Design review of an antibody Fv against a Clp R domain-containing protein

Target, a Moraxellaceae Clp R domain-containing protein (possibly one domain of it): MLSRHLEVSLRLAMTLARQKSHEYLTVEHLLLALLENTHAANTLTACNANISALRTELEAYINKHTPTVDADTDQSPQPTQSFDRILQRAIFHVQSIGGGRLVEGSDILVSMFSEHDTYAVYLLKNKVLAVLS

Starting Fv: VH: DVQLQESGPSLVKPSQTLSLTCSVTGDALRYLPWSWIRKFPGNRLEYMGYVDHSGRTFYNPSLKSRISITRDTSKNQYYLDLNSVTTEDTATYYCANDQGDYWGQGTLVTVSA VL: DIVLTQSPATLSVTPGNSVSLSCRASQSVDNDLHWYQQKSHESPRLLIKFANQLESGIPSRFSGSGSGTDFTLSINSVETEDFGMYFCQQGYTQLTTFGGGTKLEIK

Computed backbone of the complex, before any changes:
Amino acid sequence: MLSRHLEVSLRLAMTLARQKSHEYLTVEHLLLALLENTHAANTLTACNANISALRTELEAYINKHTPTVDADTDQSPQPTQSFDRILQRAIFHVQSIGGGRLVEGSDILVSMFSEHDTYAVYLLKNKVLAVLS
Amino acid sequence: DVQLQESGPSLVKPSQTLSLTCSVTGDALRYLPWSWIRKFPGNRLEYMGYVDHSGRTFYNPSLKSRISITRDTSKNQYYLDLNSVTTEDTATYYCANDQGDYWGQGTLVTVSA
Amino acid sequence: DIVLTQSPATLSVTPGNSVSLSCRASQSVDNDLHWYQQKSHESPRLLIKFANQLESGIPSRFSGSGSGTDFTLSINSVETEDFGMYFCQQGYTQLTTFGGGTKLEIK
Repeated sequence: MLSRHLEVSLRLAMTLARQKSHEYLTVEHLLLALLENTHAANTLTACNANISALRTELEAYINKHTPTVDADTDQSPQPTQSFDRILQRAIFHVQSIGGGRLVEGSDILVSMFSEHDTYAVYLLKNKVLAVLS
Repeated sequence: DVQLQESGPSLVKPSQTLSLTCSVTGDALRYLPWSWIRKFPGNRLEYMGYVDHSGRTFYNPSLKSRISITRDTSKNQYYLDLNSVTTEDTATYYCANDQGDYWGQGTLVTVSA
Repeated sequence: DIVLTQSPATLSVTPGNSVSLSCRASQSVDNDLHWYQQKSHESPRLLIKFANQLESGIPSRFSGSGSGTDFTLSINSVETEDFGMYFCQQGYTQLTTFGGGTKLEIK
């Protein structure tokens, strides 16, 4: 079960992809949307992340490198395998803890780090978390 | 550490194909888009295009009929082919990731009869 | 294509003084404007990303400002290692373009 705030974030990620006619709903769209999620943003800020810089980098990458479809194809953005794995992994983890706790944006961030071959994780590891070391 | 190295001929005759290889060593960065940029005599830089992790490409429209950028992810190598060269293609050629964080050292290619 | 016009073409400065380099875009590039340094026989080195974000390892005497069409690279107290070429680059469109460069040389 996802928290209401996380559901808003997932809808925002889809809206971002649809507005640009992107073929895919990517991990980068997800991270961009999570920058507006209070739980996720607070977690990133606690790690000394510059949210504004992250947003700028993600927007530029998404706009330049996400394939688009013709507006008249009636095709919705398709979640990537990485996007689906992130979500399922976070749900499974929270359910395994028990107690009826809802999945929050911070749980999605933690799950995201297992997708090592994404630009989103590259940014998190090399442009954000390197400051902490 | 990440290192990029261009390799290929330094002299190419007009009408031939210029072929260059970019070899990436260190951490495998195959998920980044990789681009080719050239610098003409007189310090003018020209973006040539990129190839991304899925093999999708973008080419500068001024080169579109002559350019091919490909990759071999198993070797961490990226290739530039520029067909039908003229003396106007004489330049230093660089490979770089498309975000500009990593650049090769550059290789001078002269097109001369 | 978005044309980037850099001025001046050459800037002579005595070490210790401060300078500003201009880059003007033919249309808005929002903040998607980046600055590179290139010394003789070296590859370009990214200094500033997205108009004002100083790259890791770049001295704090470098700074960037501007948005839209007018951008400035500033070097406070120029040092001898700072001489060379400076290029602006826009990433707003898929076709990346570069400015013509400014040569920073010793006065």

The site was mostly helical, comprising a target face from Ser52 to His65, a second stretch from Tyr119 to Lys127, and loop residues including Pro67 and His116 to Thr118. It mixed acids (Glu57, Asp117), bases (Lys64, Lys127) and aromatic rings (Tyr61, His65, Tyr119, Tyr122). Binder residues are marked HC (heavy chain) or LC (light chain), and unmarked residues belong to the target. Numbering is sequential along each chain.

All structures and outcomes were computed rather than measured, with changes in binding inferred from the interfaces of predicted complexes. Each mutant was built on and compared with the parent, meaning the best design up to that point.

1. With HC R56K, HC D98R and LC K49P, predicted affinity fell sharply. In the parent, HC Asp98 in CDR-H3 formed a salt bridge with Lys64 and a hydrogen bond with His65, framework residue LC Lys49 paired with Glu57, and HC Arg56 lay against Pro67. The mutant could not be placed reliably on the target. Putting a positive charge beside Lys64 and removing the partner of Glu57 were both plausible causes.

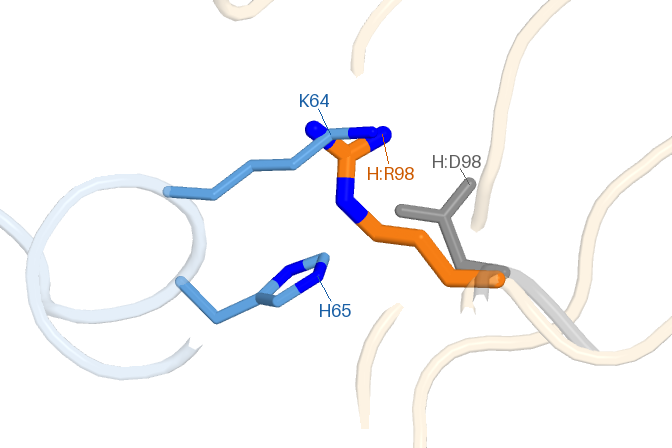
HC D98R is overlaid on the parent's pose beside Lys64 and His65, with the old side chain gray, the new one orange and target residues blue. In every panel, a dashed line is a polar contact in that particular model; the text goes by what most predictions agree on, which may be fewer bonds.

2. HC Y31F, HC D98Q and LC Q94K produced a large fall in predicted affinity. HC Tyr31 had rested on Asp117 and LC Gln94 had grazed Lys64, but no dependable binding mode emerged for their replacements. Glutamine at HC 98 could still form hydrogen bonds but lacked the charge to pair with Lys64, making it the leading suspect.

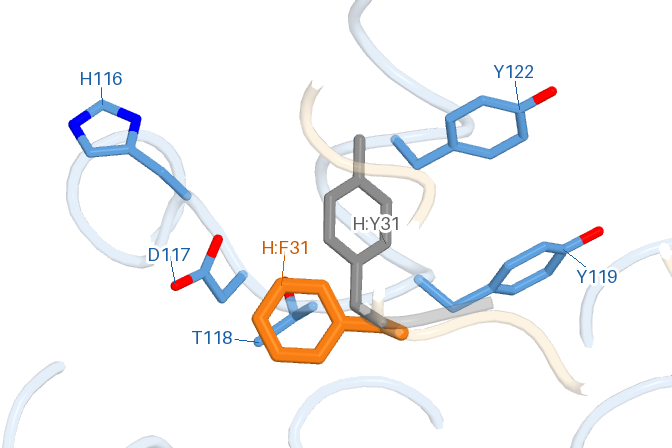
HC Y31F is overlaid on the parent's pose near His116, Asp117, Thr118, Tyr119 and Tyr122.

3. When HC L32D was paired with LC E55D, predicted affinity fell steeply. HC Leu32 in CDR-H1 had nestled against Tyr119 and Tyr122, while LC Glu55 in CDR-L2 had bridged to Lys127. The mutant's placement was too uncertain to give contacts. A carboxylate probably suited the two rings poorly, and the shorter LC acid may have struggled to reach the lysine.

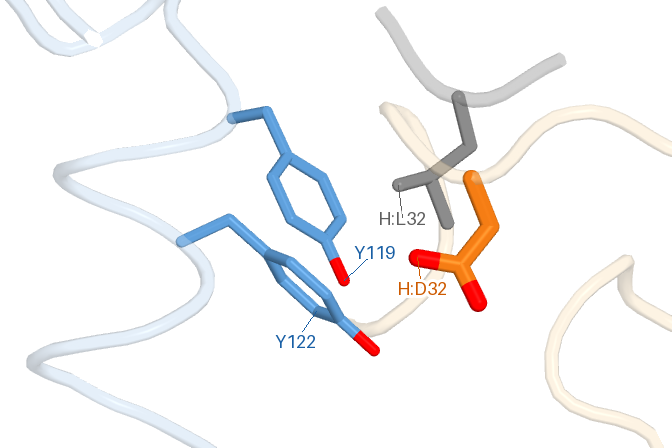
HC L32D is shown with Tyr119 and Tyr122.

4. HC Y31Q was tested alone, and predicted affinity rose. The CDR-H1 tyrosine had contacted Asp117, whereas glutamine lay against both Asp117 and Thr118. A slimmer, flexible amide seemed to fit this polar loop better than a ring. The gain came despite lost packing of HC Gln99 with Tyr119 and of LC Gln53 with Ala53. This mutant became the parent.

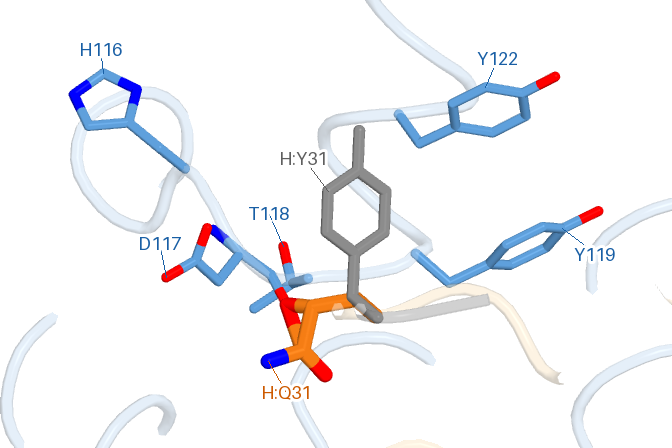
HC Y31Q is shown with His116, Asp117, Thr118, Tyr119 and Tyr122.

5. HC L29F, HC D52I and HC R56N left predicted affinity about level, and the parent was kept. In CDR-H2, HC Ile52 settled against His65, which the aspartate had only brushed, but the shorter HC Asn56 gave up most of the contact with Pro67. HC 29 lost its contact with Tyr122 as HC Ala28 gained one. These exchanges may have cancelled out.

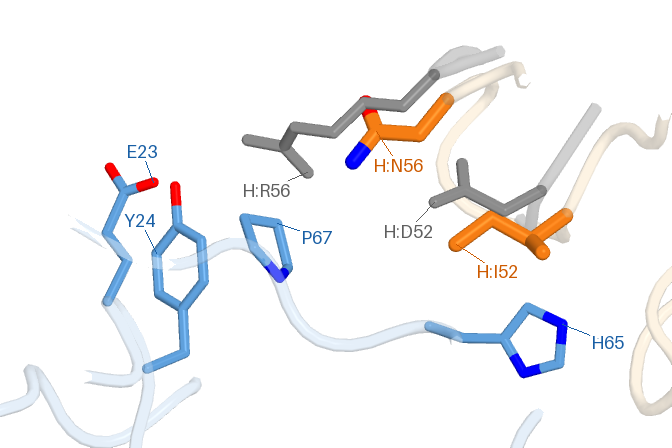
HC R56N and HC D52I are shown with Glu23, Tyr24, His65 and Pro67.

6. With HC R30K and LC T93Q, predicted affinity fell. HC Arg30 in CDR-H1 had formed a salt bridge with Asp117; lysine kept the charge and the contact but not the bridge. LC 93 only skimmed Lys64 either way, suggesting that the loss lay in arginine's reach and geometry. Renewed packing of HC Gln99 with Tyr119 and a new hydrogen bond from HC Asp101 to Tyr122 did not compensate.

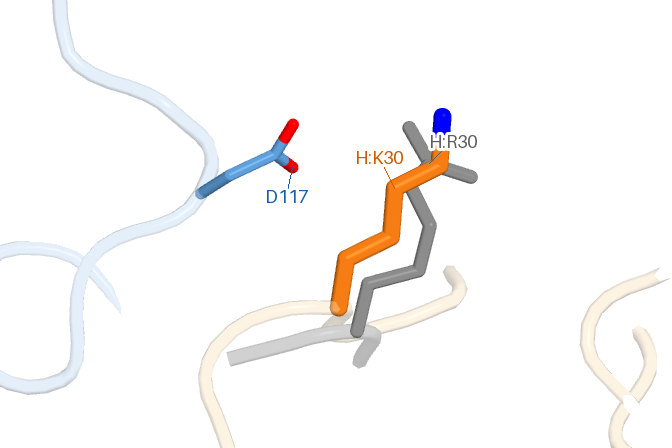
HC R30K is shown beside Asp117.

7. The single substitution LC Q94K lowered predicted affinity. The new CDR-L3 lysine lay against Lys64, which glutamine had scarcely reached, and the HC Gln99 and HC Asp101 contacts of mutant 6 appeared again. Bringing two positive side chains together may have carried a cost, though the contacts alone did not explain the fall.

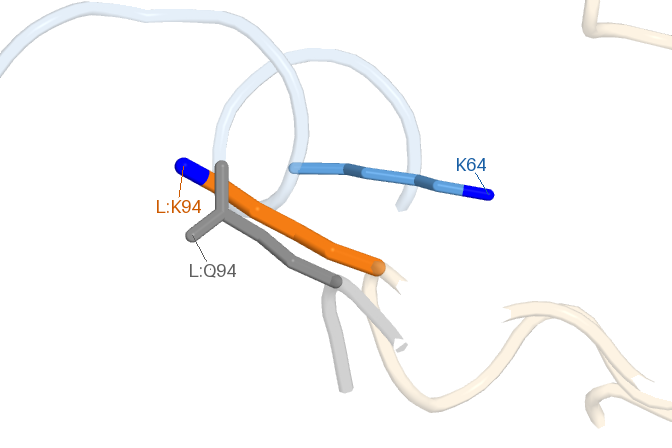
LC Q94K is shown beside Lys64.

8. For HC Q31K, HC H53N and LC D30L, predicted affinity fell far below the parent's. HC Lys31 stayed against Asp117 without forming a salt bridge and lost Thr118. HC 53 remained at the fringe of Tyr61, and LC 30 had no consistent target contact before or after. The extra contacts of mutants 6 and 7 recurred, and LC Gln53 regained Ala53. Losing the glutamine's fit probably contributed, but these modest changes did not account for so large a fall.

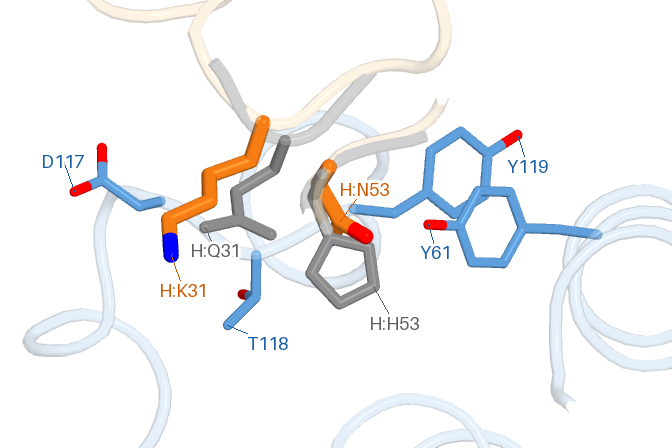
HC Q31K and HC H53N are shown with Tyr61, Asp117, Thr118 and Tyr119.

9. LC Q53R, LC G91S and LC Q94K together raised predicted affinity, and all three were carried forward. LC Gln53 in CDR-L2 had made only glancing contact with Ala53 and Thr56. Arginine lay against Ala53 and formed a salt bridge with Glu57, although it also approached the positive Lys127. LC 91 remained marginal to Lys64, while LC Lys94 leaned on it. Because LC Q94K alone had been unfavorable in the same parent, the arginine was the likeliest source of the gain, but it was not isolated.

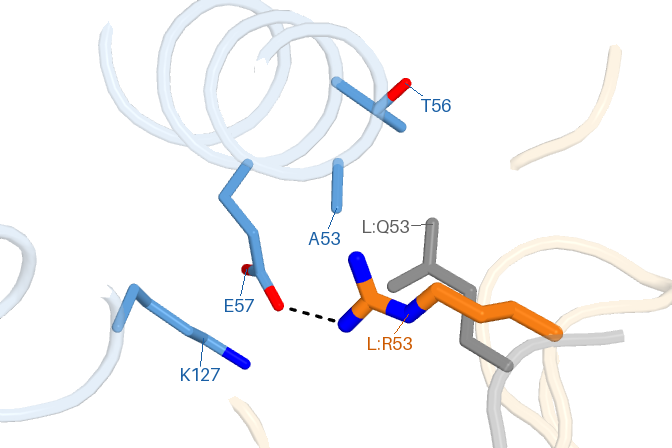
LC Q53R is shown with Ala53, Thr56, Glu57 and Lys127.

10. HC D101E was tested alone, and predicted affinity fell. The CDR-H3 aspartate had no stable target contact in the parent. Glutamate, one methylene longer, hydrogen-bonded to Tyr122 and bridged to Lys127, but also came near the negative Glu57. Meanwhile HC Arg30 lost its packing against Asp117, and HC His53 lost a hydrogen bond it had acquired with Tyr61. Repulsion and these losses apparently outweighed the new bonds.

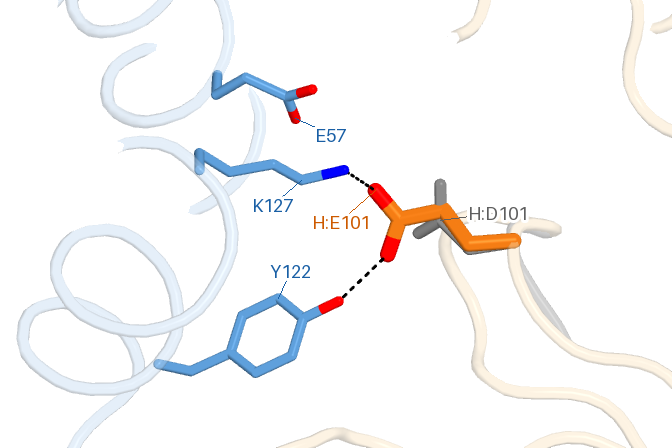
HC D101E is shown with Glu57, Tyr122 and Lys127.

11. HC P33Y, HC Y50F and HC D98P sent predicted affinity sharply down. All three parent residues had touched His65, with HC Pro33 also against Tyr61 and HC Asp98 paired with Lys64. No trustworthy complex was obtained. Crowding at HC 33, loss of the acid or a proline-distorted CDR-H3 could each have been responsible, and the effect of removing the HC Tyr50 hydroxyl could not be separated.

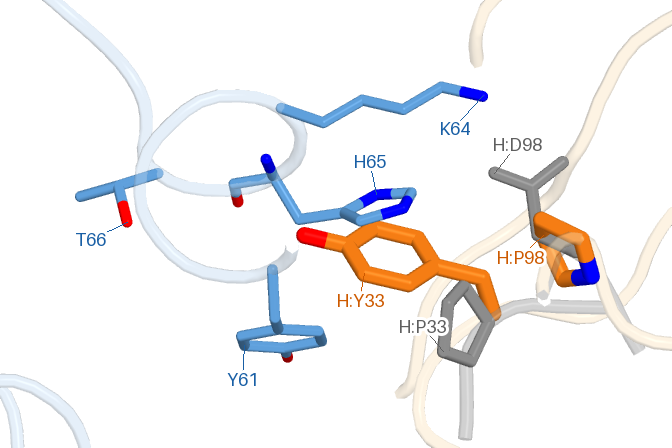
HC P33Y and HC D98P are overlaid on the parent's pose near Tyr61, Lys64, His65 and Thr66.

12. With HC P33F by itself, predicted affinity fell steeply. The compact CDR-H1 proline had fitted against Tyr61 and His65, and replacing it was enough to leave the binding mode unresolved. As with tyrosine in mutant 11, the ring was probably too large for the space, or the loop depended on proline's restricted backbone.

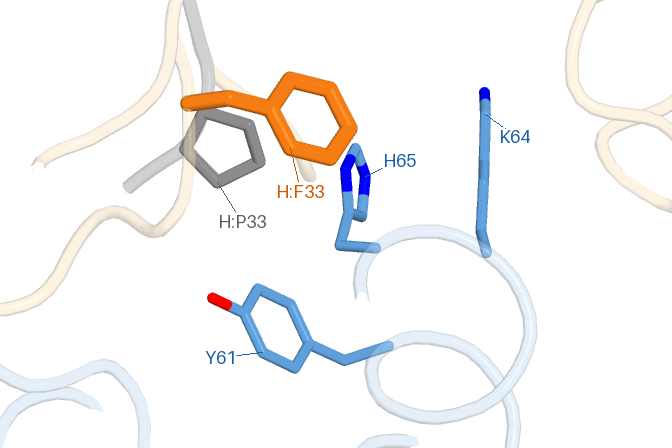
HC P33F is overlaid on the parent's pose near Tyr61, Lys64 and His65.

13. When HC L29F was combined with HC D101E, predicted affinity rose, and this mutant became the parent. HC Glu101 again reached Tyr122 and Lys127 while lying near Glu57. HC 29 had no persistent target contact as leucine or phenylalanine, but HC Ala28 came against Tyr122, as it had in mutant 5. Comparison with mutant 10 showed that adding HC L29F turned a loss into a gain. It may have acted indirectly, reshaping CDR-H1 so that the glutamate's bonds could form at less cost elsewhere.

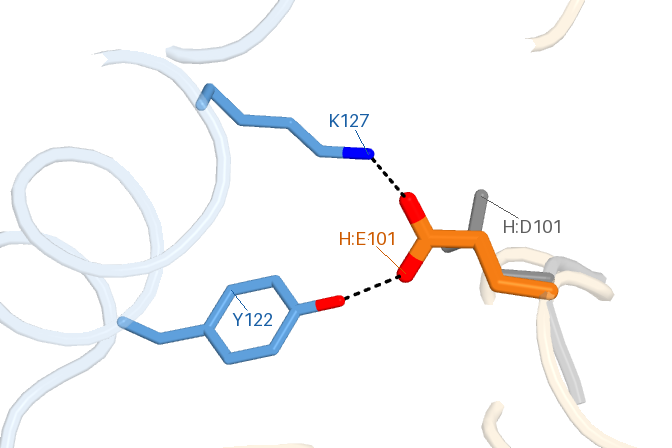
HC D101E is shown with Tyr122 and Lys127.

14. HC L32Y, HC H53K and LC D32F brought a large drop in predicted affinity. In the parent, HC Leu32 sat against Tyr119 and Tyr122, HC His53 hydrogen-bonded to Tyr61, and LC Asp32 just reached Ala60. The mutant had no well-defined position on the target. Added bulk at HC 32 or LC 32, or loss of the histidine's bond, might have been the cause.

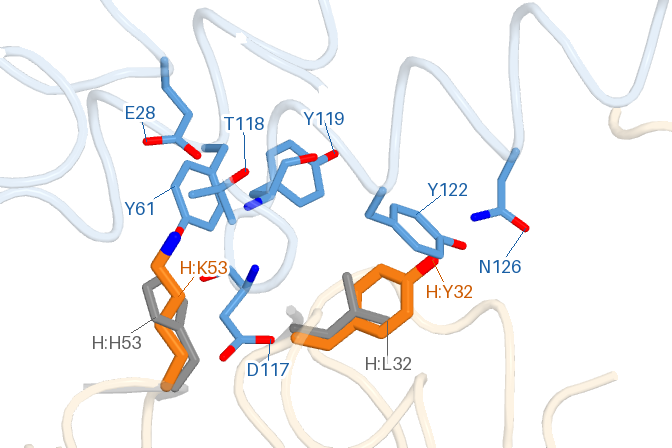
HC H53K and HC L32Y are overlaid on the parent's pose among target residues including Tyr61, Asp117, Tyr119 and Tyr122.

15. With HC R30S, HC L32F and LC K94D, predicted affinity fell heavily. The parent residues had engaged Asp117, the Tyr119 and Tyr122 pair, and Lys64, respectively, and the new contacts could not be modelled with confidence. Serine could not replace arginine's salt bridge, and phenylalanine may have crowded the tyrosines. Any attraction between LC Asp94 and Lys64 was evidently insufficient.

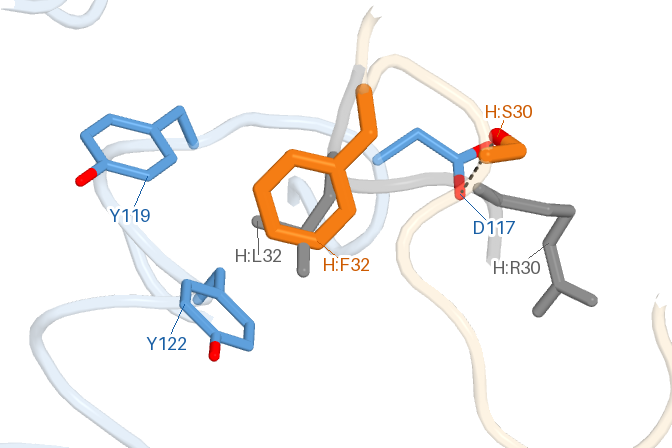
HC L32F and HC R30S are shown with Asp117, Tyr119 and Tyr122.

16. After LC K49R, predicted affinity was essentially unchanged, so the parent was retained. Arginine preserved the lysine's salt bridge with Glu57 but brought its charge near Lys127. HC Glu101 gained packing against Tyr122 and was no longer close to Glu57. One repulsion seemed to have been traded for another.

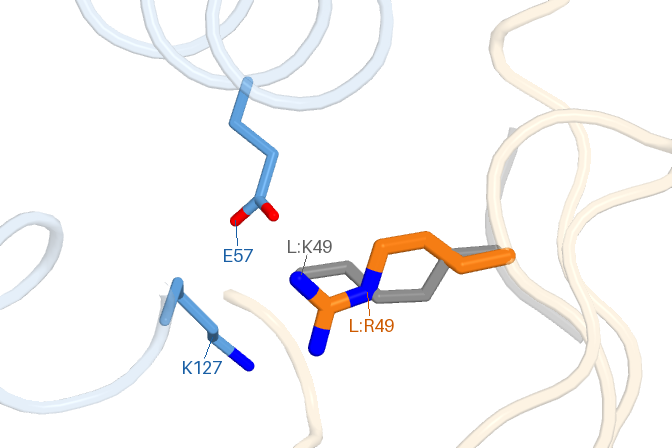
LC K49R is shown with Glu57 and Lys127.

17. HC D98L with LC D32N lowered predicted affinity greatly. The complex was too uncertain to read, but leucine could supply neither the salt bridge from HC Asp98 to Lys64 nor its hydrogen bond to His65. LC Asp32 had only brushed Ala60, so the HC substitution was the more probable cause.

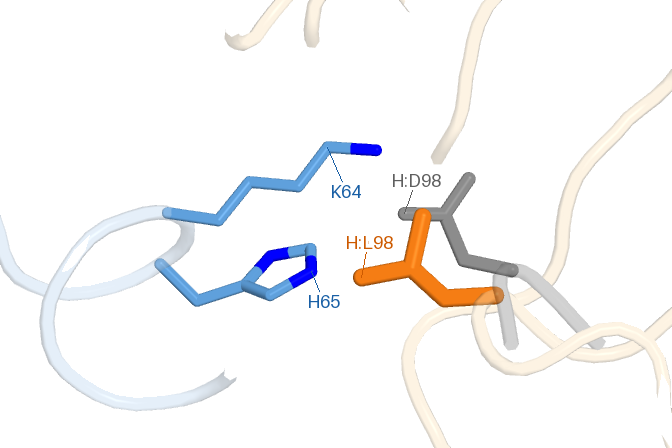
HC D98L is overlaid on the parent's pose beside Lys64 and His65.

The best design overall was mutant 13: VH: DVQLQESGPSLVKPSQTLSLTCSVTGDAFRQLPWSWIRKFPGNRLEYMGYVDHSGRTFYNPSLKSRISITRDTSKNQYYLDLNSVTTEDTATYYCANDQGEYWGQGTLVTVSA VL: DIVLTQSPATLSVTPGNSVSLSCRASQSVDNDLHWYQQKSHESPRLLIKFANRLESGIPSRFSGSGSGTDFTLSINSVETEDFGMYFCQQSYTKLTTFGGGTKLEIK

It carried HC L29F, HC Y31Q, HC D101E, LC Q53R, LC G91S and LC Q94K. Its predicted affinity was far above that of the starting Fv, and its interface was modelled with confidence.

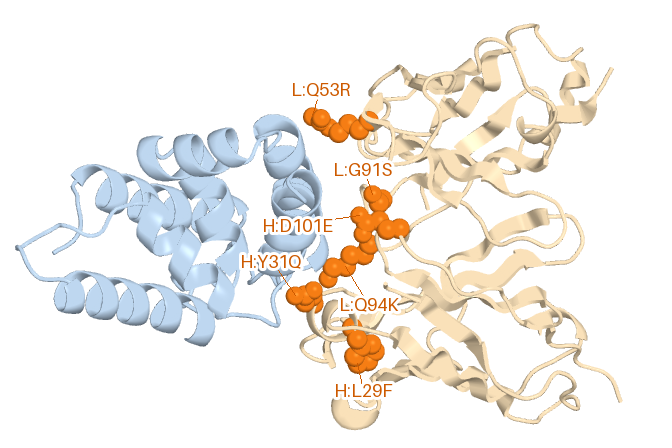
The whole final complex is shown with the target pale blue, the binder pale orange and the side chains that differ from the start as orange spheres.

At the center of the site, the predictions favored an acid at HC 98 for Lys64 and His65, proline at HC 33 against Tyr61 and His65, and a medium-sized aliphatic side chain, leucine, at HC 32 against Tyr119 and Tyr122. Every mutant that altered one of these lost much predicted affinity, although only the proline was tested alone. Around them in the final model, HC Tyr50 lay against His65, HC His53 bonded to Tyr61, HC Tyr102 to Tyr122 and LC Thr96 to Lys64, while LC Phe50 covered Thr56, Glu57 and Ala60.

At the Asp117 loop, the predictions favored arginine at HC 30 and glutamine at HC 31, which in the final model also bonded to the His116 backbone. Glu57 was served about equally by lysine or arginine at LC 49. Arginine probably helped at LC 53, though it ended up against Ala53 and bonded to Ser52, without its earlier bridge to Glu57. Glutamate at HC 101 reached Tyr122 and Lys127 but was favored only alongside HC Phe29.

The predictions argued against aromatic bulk at HC 33 and, less directly, against a ring or an acid at HC 32, lysine at HC 30 or HC 31, and any loss of the HC 98 carboxylate. They also gave no support to adding contacts at the expense of the existing CDR-H1 fit against Asp117 and Thr118.